Designing a minibinder for an AlpA family regulator

The starting design is an 81-residue, four-helix minibinder against an AlpA family transcriptional regulator from Desulfacinum infernum.

Target sequence: MSDQYLKISEVAEKLRISERTVWNLLHDPVHPLPAFRINRKLVRVKESDLHEWMELHYRMDPRQLDTIVDDILGSLGF

Starting design: NLFYALYQEYREEFIFDVVKELAKALGISTDKLSREAITESVVAILRGMSPEEVRELVKDAVLEVLEEMFRELLENVKENQ

In silico complex, binder last:
């Protein structure tokens, strides 16, 4: 099993989110996605770090869960 | 947070997935119904319930949808090694 280094675009594809959202995850103030900066323009994410990061942050923040629930209730007319 | 980002990226699809989970919990058949018909049926039943019961059902449905989404994404990461 080889461990790959992923470009930002490849991370975005695997997570099914935009590259801008991946950038936001790299700069998350609480649980940043670990990355290697080769230089100012080249950022890579180790695939095993991505997997581990996902497992460690599986739990949703209760405040963000409440926000989502509130948004859905509002959307449904409540 | 990854789940909040996913919610924002796919909001409309996420909301409907939650509606489908609610329909399942409420015993509403969704087969051959439009997404609008399913949503209206679910909302009609929820309006007969207390605000606290509604919130709890929605919260439970959200958690179920999130868990399934996480499992799928995790498998996608593993399979592409």
């Amino acid at each position: 099993m080889s461990d790959q280094y992923l470009k930002i675009s490849e991370v975005a594809e695997k997570l099914r989110i935009s590259e801008r959202t991946v950038w936001n995850l790299l700069h998350d103030p609480v649980h940043p996605l670990p990355a290697f900066r080769i230089n100012r323009k080249l950022v890579r994410v180790k695939e095993s770090d991505l997997h581990e990061w996902m497992e460690l942050h599986y739990r949703m923040d209760p405040r963000q869960l409440d926000t989502i629930v509130d948004d859905i209730l509002g959307s449904l007319g409540f | 947070n990854l789940f909040y980002a996913l919610y924002q990226e796919y909001r409309e699809e996420f909301i409907f997935d939650v509606v489908k989970e609610l329909a399942k919990a409420l015993g509403i058949s969704t087969d051959k119904l439009s997404r609008e018909a399913i949503t209206e049926s679910v909302v009609a039943i929820l309006r007969g319930m207390s605000p606290e019961e509604v919130r709890e059902l929605v919260k439970d449905a959200v958690l179920e949808v999130l868990e399934e989404m996480f499992r799928e994404l995790l498998e996608n990461v593993k399979e592409n090694q």

Binder helices 1 and 4 supply most of the interface, lying against target M54, Y58 and M60 and the helix bearing I68. Helices 2 and 3 meet the target's C-terminal stretch, from D71 to F78. All structures and binding outcomes here are computed rather than measured. Each variant makes substitutions in the current lead, initially the starting design.

1. Q: Binder Y4 touches target Q64 and I68, and binder F70 touches target M54 and Y58. Does Y4M+F70M bring stronger binding? A: No, predicted binding roughly matches the start, which stays the lead. M4 keeps both partners, while M70 keeps only target Y58.

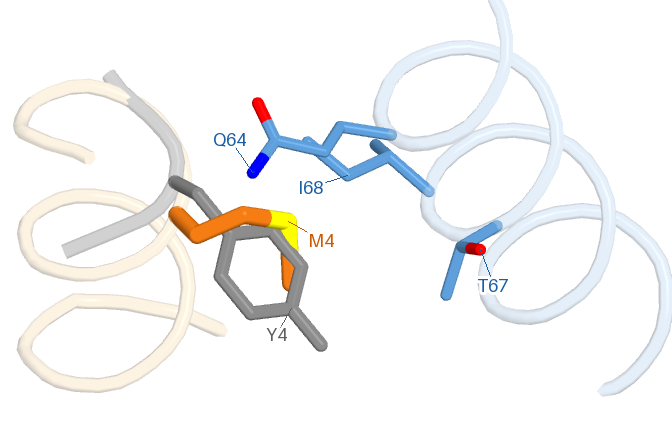
Y4M beside target Q64, T67 and I68, with the old side chain gray, the new one orange and target residues blue. Each close-up shows one of several predicted models, with close polar atoms joined by dashes; some don't hold up in repeat predictions, and the text doesn't count them.

2. Q: Binder L2 rests on target W53 and M54. What does L2V do to the complex's strength? A: Nothing notable is predicted, so leucine stays. Valine meets target L25, W53 and Y58, apparently an even exchange of hydrophobic contacts.

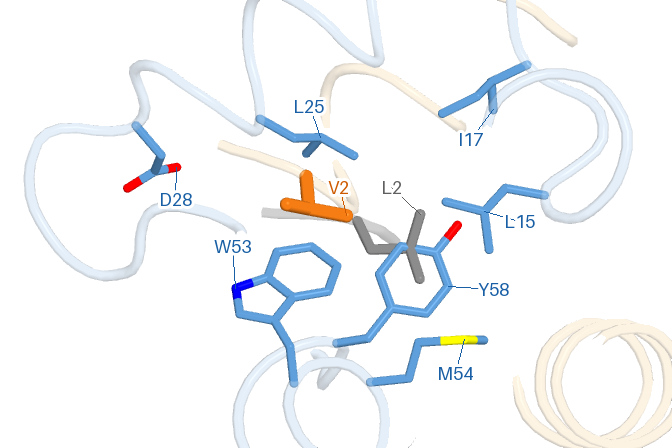
L2V among target L25, W53, M54 and Y58.

3. Q: Binder F3 lies against target Y58 and M60. How does F3M change binding? A: It boosts predicted binding and becomes the current lead. Methionine keeps only target Y58, but binder N1 and Y4 now reach target M60, and N1 hydrogen-bonds to the target's Y58 backbone. A flexible side chain may let these neighbours settle closer.

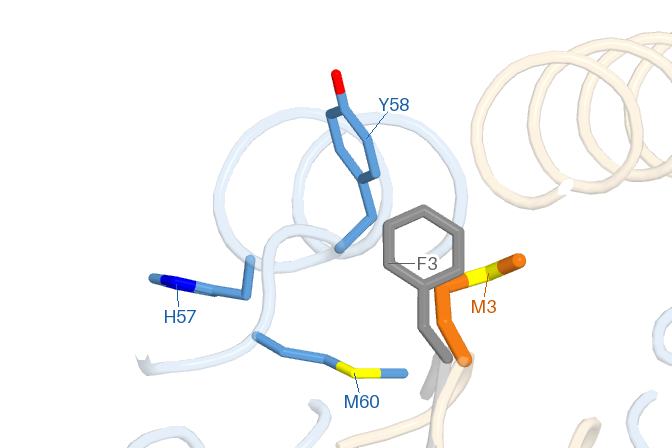
F3M near target H57, Y58 and M60.

4. Q: Binder F70 contacts target M54, E55 and Y58, and binder L74 contacts target H51 and M54. Does F70Y+L74K retain, exceed or fall short of the current lead's binding? A: It is predicted to fall short. Y70 hydrogen-bonds to target E55 and the M54 backbone, and K74 forms a salt bridge with that glutamate. These polar gains may not repay leucine's lost packing.

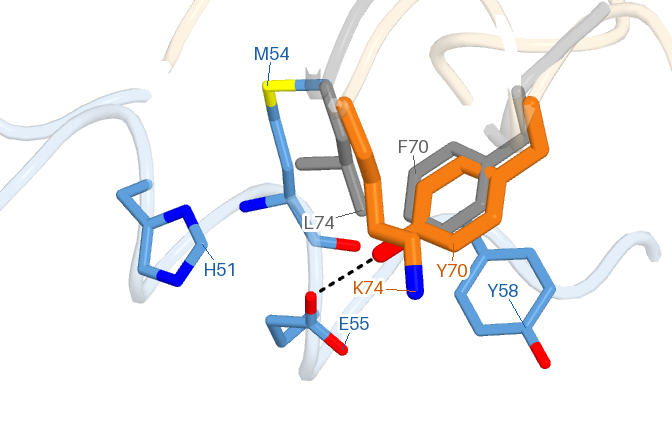
F70Y+L74K with target H51, M54, E55 and Y58.

5. Q: Good or bad for binding: L74K alone, replacing the leucine against target H51 and M54? A: Bad, by prediction. Lysine again pairs with target E55 but abandons both original contacts, suggesting that covering this patch matters more than pairing charges.

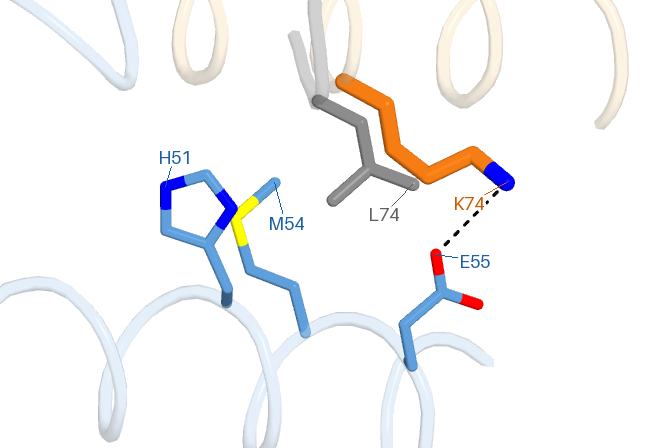
L74K beside target H51, M54 and E55.

6. Q: Binder F70 covers target M54, E55 and Y58, while binder R71 grazes that glutamate. Should F70L+R71E be avoided? A: Yes, computed binding drops. L70 reaches only target Y58, and E71 has no lasting partner. Reduced packing or added negative charge near target E55 could be responsible.

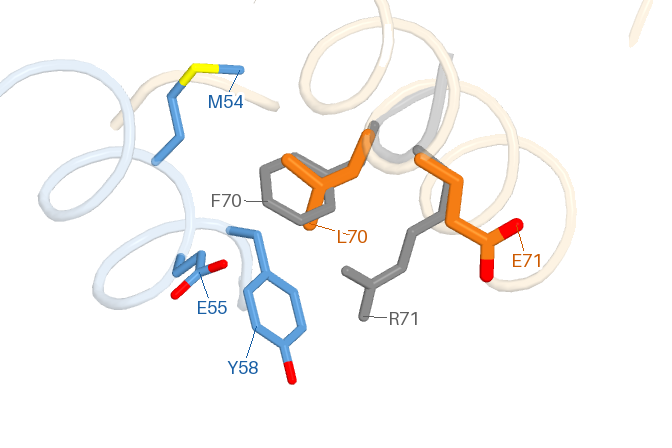
F70L+R71E near target M54, E55 and Y58.

7. Q: Binder L2 now sits among target L15, W53 and M54. Does L2Q bring stronger binding? A: No, modelled binding weakens. Glutamine meets target L25, W53 and Y58, as valine did, while binder N1 and Y4 lose target M60. A polar amide probably suits this hydrophobic site poorly.

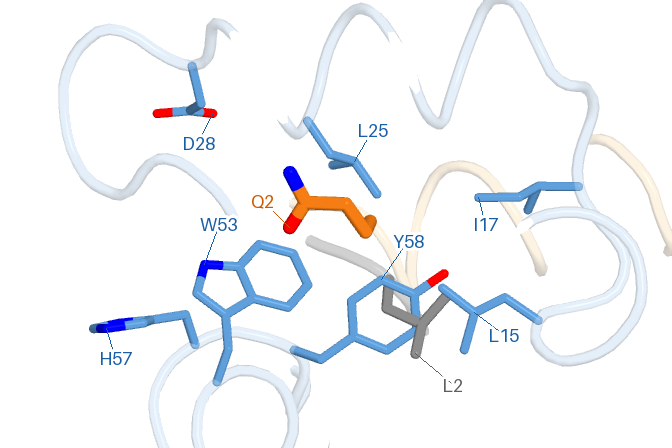
L2Q among target L15, L25, W53 and Y58.

8. Q: Binder Y4 touches target M60, Q64, T67 and I68, and binder R11 forms a salt bridge with target D71. What does Y4F+R11Q do to the complex? A: Predicted strength hardly changes, and the current lead stands. F4 keeps the same partners, while Q11 only brushes target D71. Neither the hydroxyl nor the salt bridge seems essential.

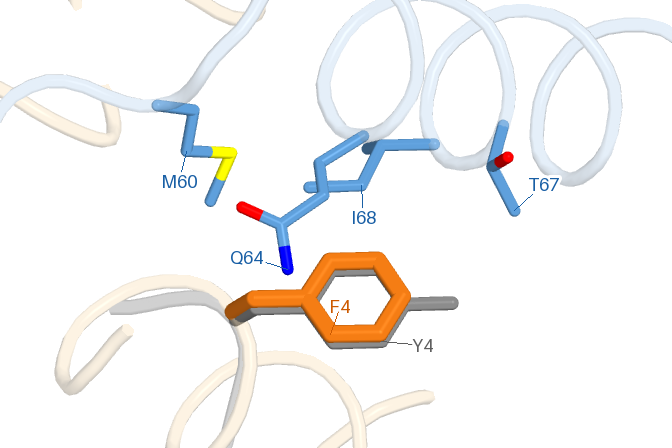
Y4F with target M60, Q64, T67 and I68.

9. Q: Binder Y7 leans on target I68 and hydrogen-bonds to target D71, while binder N76 bonds to the target's K14 backbone. How does Y7R+N76Q change binding? A: It erodes predicted binding. R7 keeps target I68 and forms a salt bridge with D71, while Q76 exchanges the backbone bond for contact with target R16. Losing either the ring or that bond may hurt.

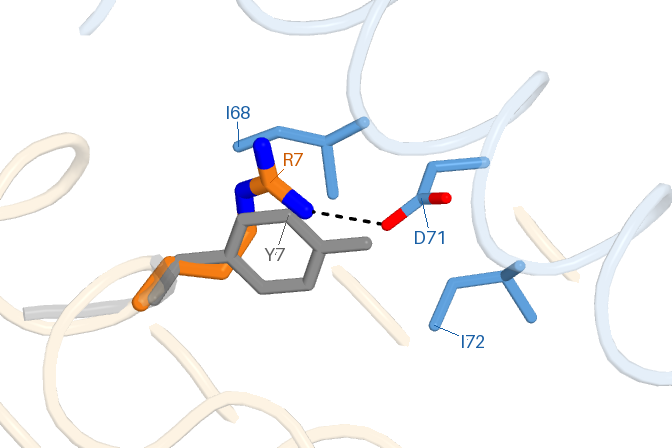
Y7R beside target I68, D71 and I72.

10. Q: Binder E9 skims target R16, I17, S18 and T21, and binder R11 pairs with target D71. Does E9L+R11E retain, exceed or fall short of the current lead's binding? A: It falls short in the prediction. L9 settles on target I17, but E11 puts negative charge near target D71, against which binder Y7 no longer packs. Repulsion is possible, though neither substitution is isolated.

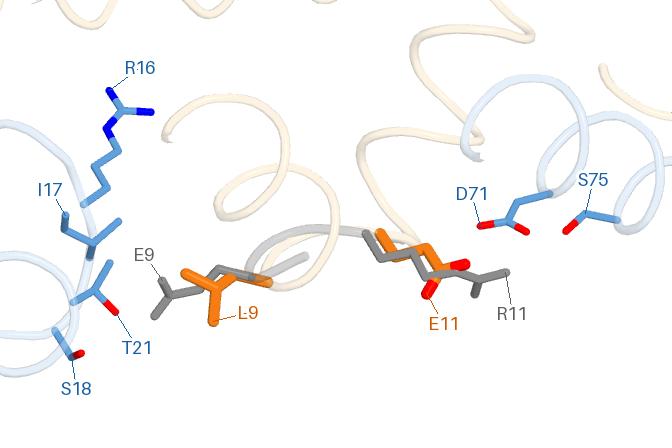
E9L+R11E with target R16, I17, S18, T21 and D71.

11. Q: Binder V54 grazes target L73, and binder L74 rests on target H51 and M54. Good or bad for binding: V54T+L74F? A: Good, by prediction, and both enter the current lead. T54 remains peripheral, while F74 spans target H51, M54 and E55, and binder L73 gains target M54. The broader ring plausibly helps, though threonine may contribute.

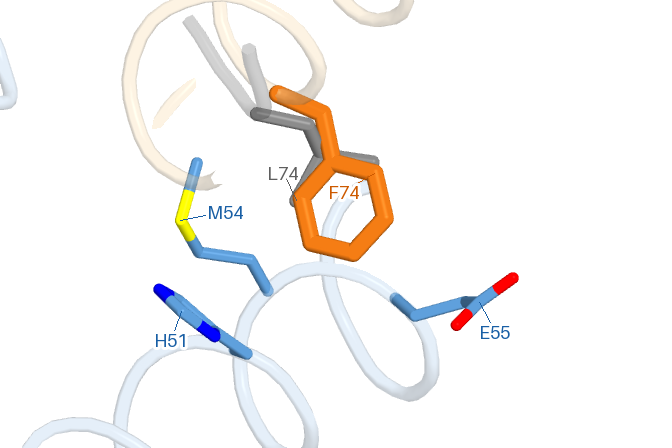
L74F beside target H51, M54 and E55.

12. Q: Binder R11 pairs with target D71, and binder L46 touches target F78. Should R11E+L46A be avoided? A: No, predicted binding improves, and both are carried forward. A46 keeps target F78, which binder T54 now reaches, and binder F14 and V58 gain target I68 and I72, respectively. Closer packing may outweigh the like charges of E11 and target D71, but the contacts do not reveal which substitution helps.

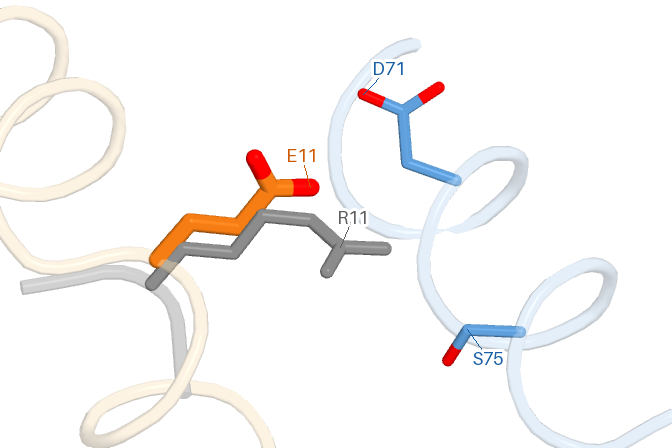
R11E near target D71 and S75.

13. Q: Binder V43 contacts target L76 and F78, and binder V58 contacts target I72 and L73. Does V43E+V58K bring stronger binding? A: No, predicted binding weakens sharply. The complex cannot be modelled reliably, so new contacts are unknown. Burying charges against this hydrophobic stretch is probably costly.

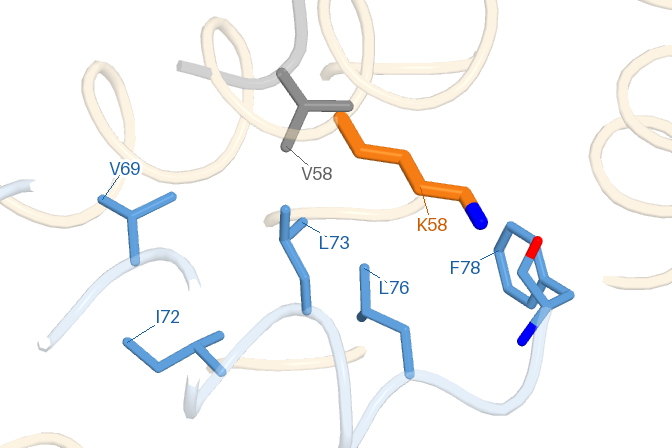
V58K with target V69, I72, L73, L76 and F78.

14. Q: Binder F70 bridges target M54 and Y58. What does F70M do to the complex? A: It greatly weakens predicted binding. Methionine loses target M54, and binder N1 and E67 lose hydrogen bonds to target Y58. Variant 1 tolerates F70M alongside Y4M, so the ring's value apparently depends on the surrounding sequence.

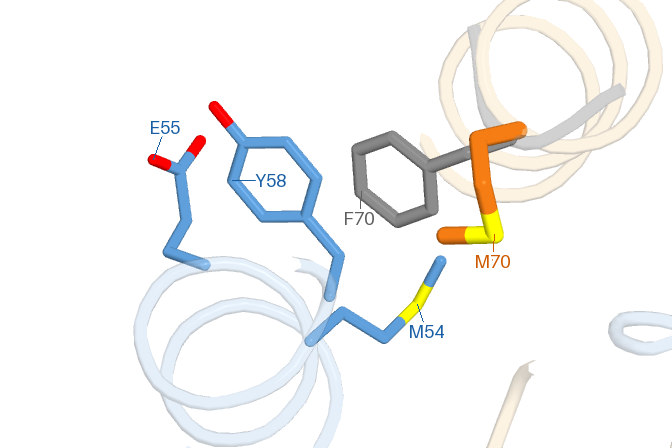
F70M beside target M54, E55 and Y58.

15. Q: Binder Y4 meets target M60, Q64 and I68, and binder F74 covers target H51, M54 and E55. How does Y4F+F74L change binding? A: It severely erodes computed binding. F4 adds target T67, while L74 holds only target M54. Since variant 8 tolerates Y4F, losing the ring at position 74 is the likelier cause.

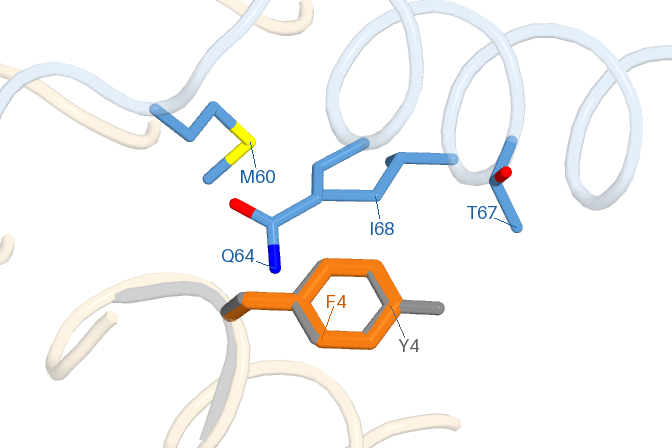
Y4F near target M60, Q64, T67 and I68.

16. Q: Binder L6 lies on target I17, and binder V77 on target K14 and M54. Does L6A+V77L retain, exceed or fall short of the current lead's binding? A: It is predicted to fall far short. L77 adds target L50 and H51, but A6 scarcely reaches target I17. A gap at position 6 or crowding at 77 could explain this.

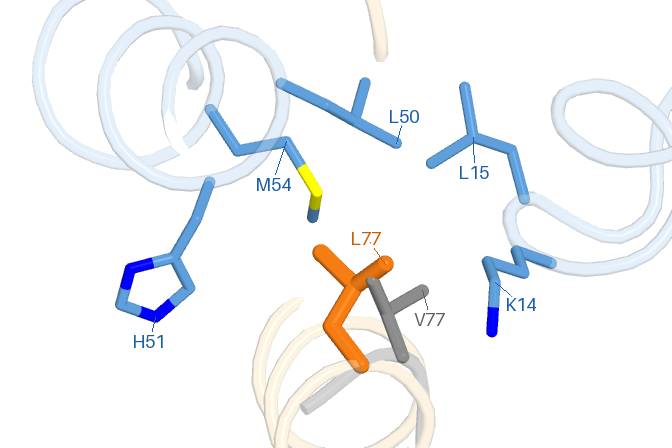
V77L among target K14, L50, H51 and M54.

17. Q: Binder R47 touches target F78, and binder L66 touches target M60. Good or bad for binding: R47I+L66Q? A: Neither, by prediction, so the current lead stays. Both contacts survive, and Q66 adds target R59 and a hydrogen bond to the M60 backbone. Binder F14 loses target I68 and I72, perhaps cancelling those gains.

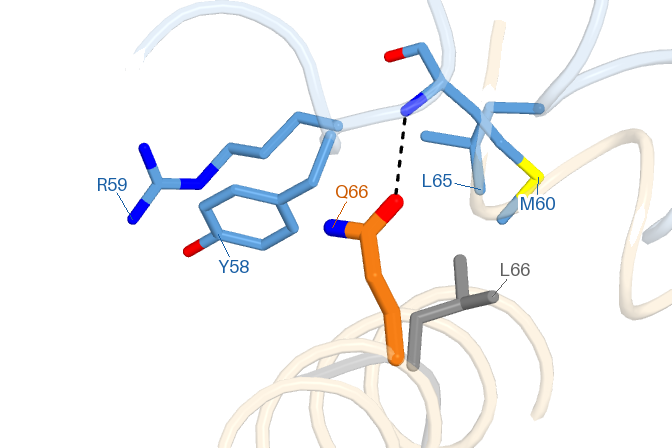
L66Q with target Y58, R59, M60 and L65.

18. Q: Binder T54 meets target F78, and binder V58 meets target I72 and L73. Should T54Y+V58W be avoided? A: Yes, predicted binding drops steeply. Y54 adds target L73 and W58 adds target L76, yet distant binder N1 loses its hold on target H57, Y58 and M60. The bulky rings may shift the whole interface.

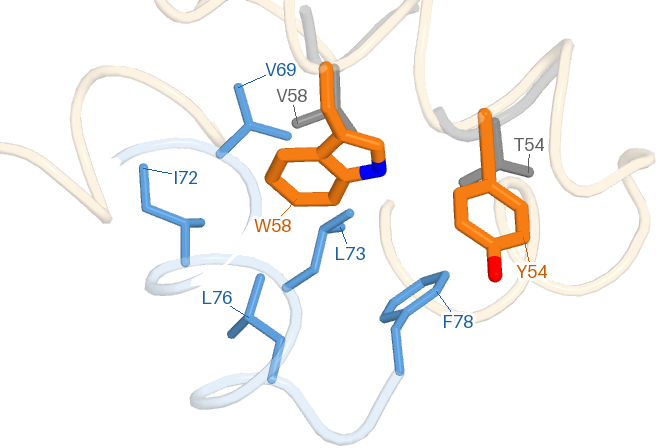
T54Y+V58W beside target I72, L73, L76 and F78.

19. Q: Binder F70 rests on target M54 and Y58, and binder L73 on target L15 and M54. Does F70L+L73V bring stronger binding? A: No, modelled binding is far weaker. L70 just brushes target Y58, and V73 keeps only target L15. Both smaller side chains lose target M54, a likely source of the decline.

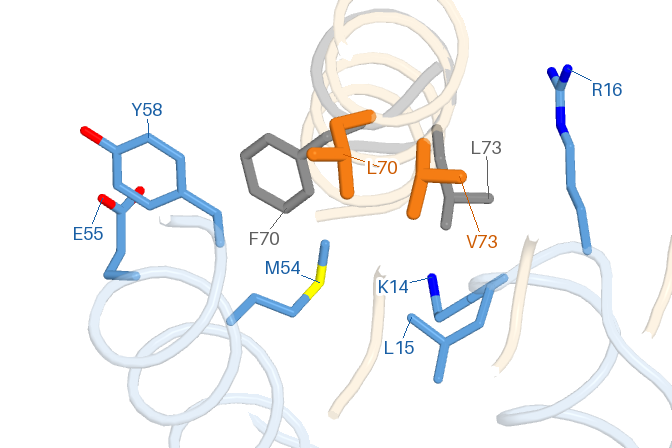
F70L+L73V near target L15, M54 and Y58.

The best design overall is variant 12, carrying F3M+R11E+L46A+V54T+L74F. It is predicted to bind far better than the start, with a confidently modelled interface.

Final design: NLMYALYQEYEEEFIFDVVKELAKALGISTDKLSREAITESVVAIARGMSPEETRELVKDAVLEVLEEMFRELFENVKENQ

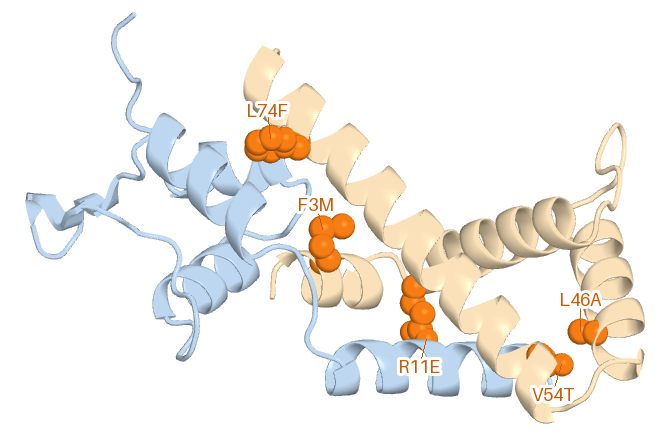
The final complex, with the target pale blue, the binder pale orange and side chains that differ from the start as orange spheres.

The predictions favor broad hydrophobic coverage of target H51, M54 and Y58, supplied by phenylalanines at binder positions 70 and 74 and leucine at 73. On helix 1, they favor a nonpolar residue at 2 and methionine at 3, with L6 kept against target I17 and Y7 against target I68 and D71. Binder position 4 appears more permissive.

Along target I72, L73, L76 and F78, the favored binder side chains are compact and uncharged: V43, A46, T54 and V58, although the evidence comes from paired substitutions. The salt bridge from binder position 11 appears dispensable. The predictions discourage charges at binder 43 and 58, large rings at 54 and 58, smaller residues around target M54, and giving up hydrophobic packing to gain a salt bridge.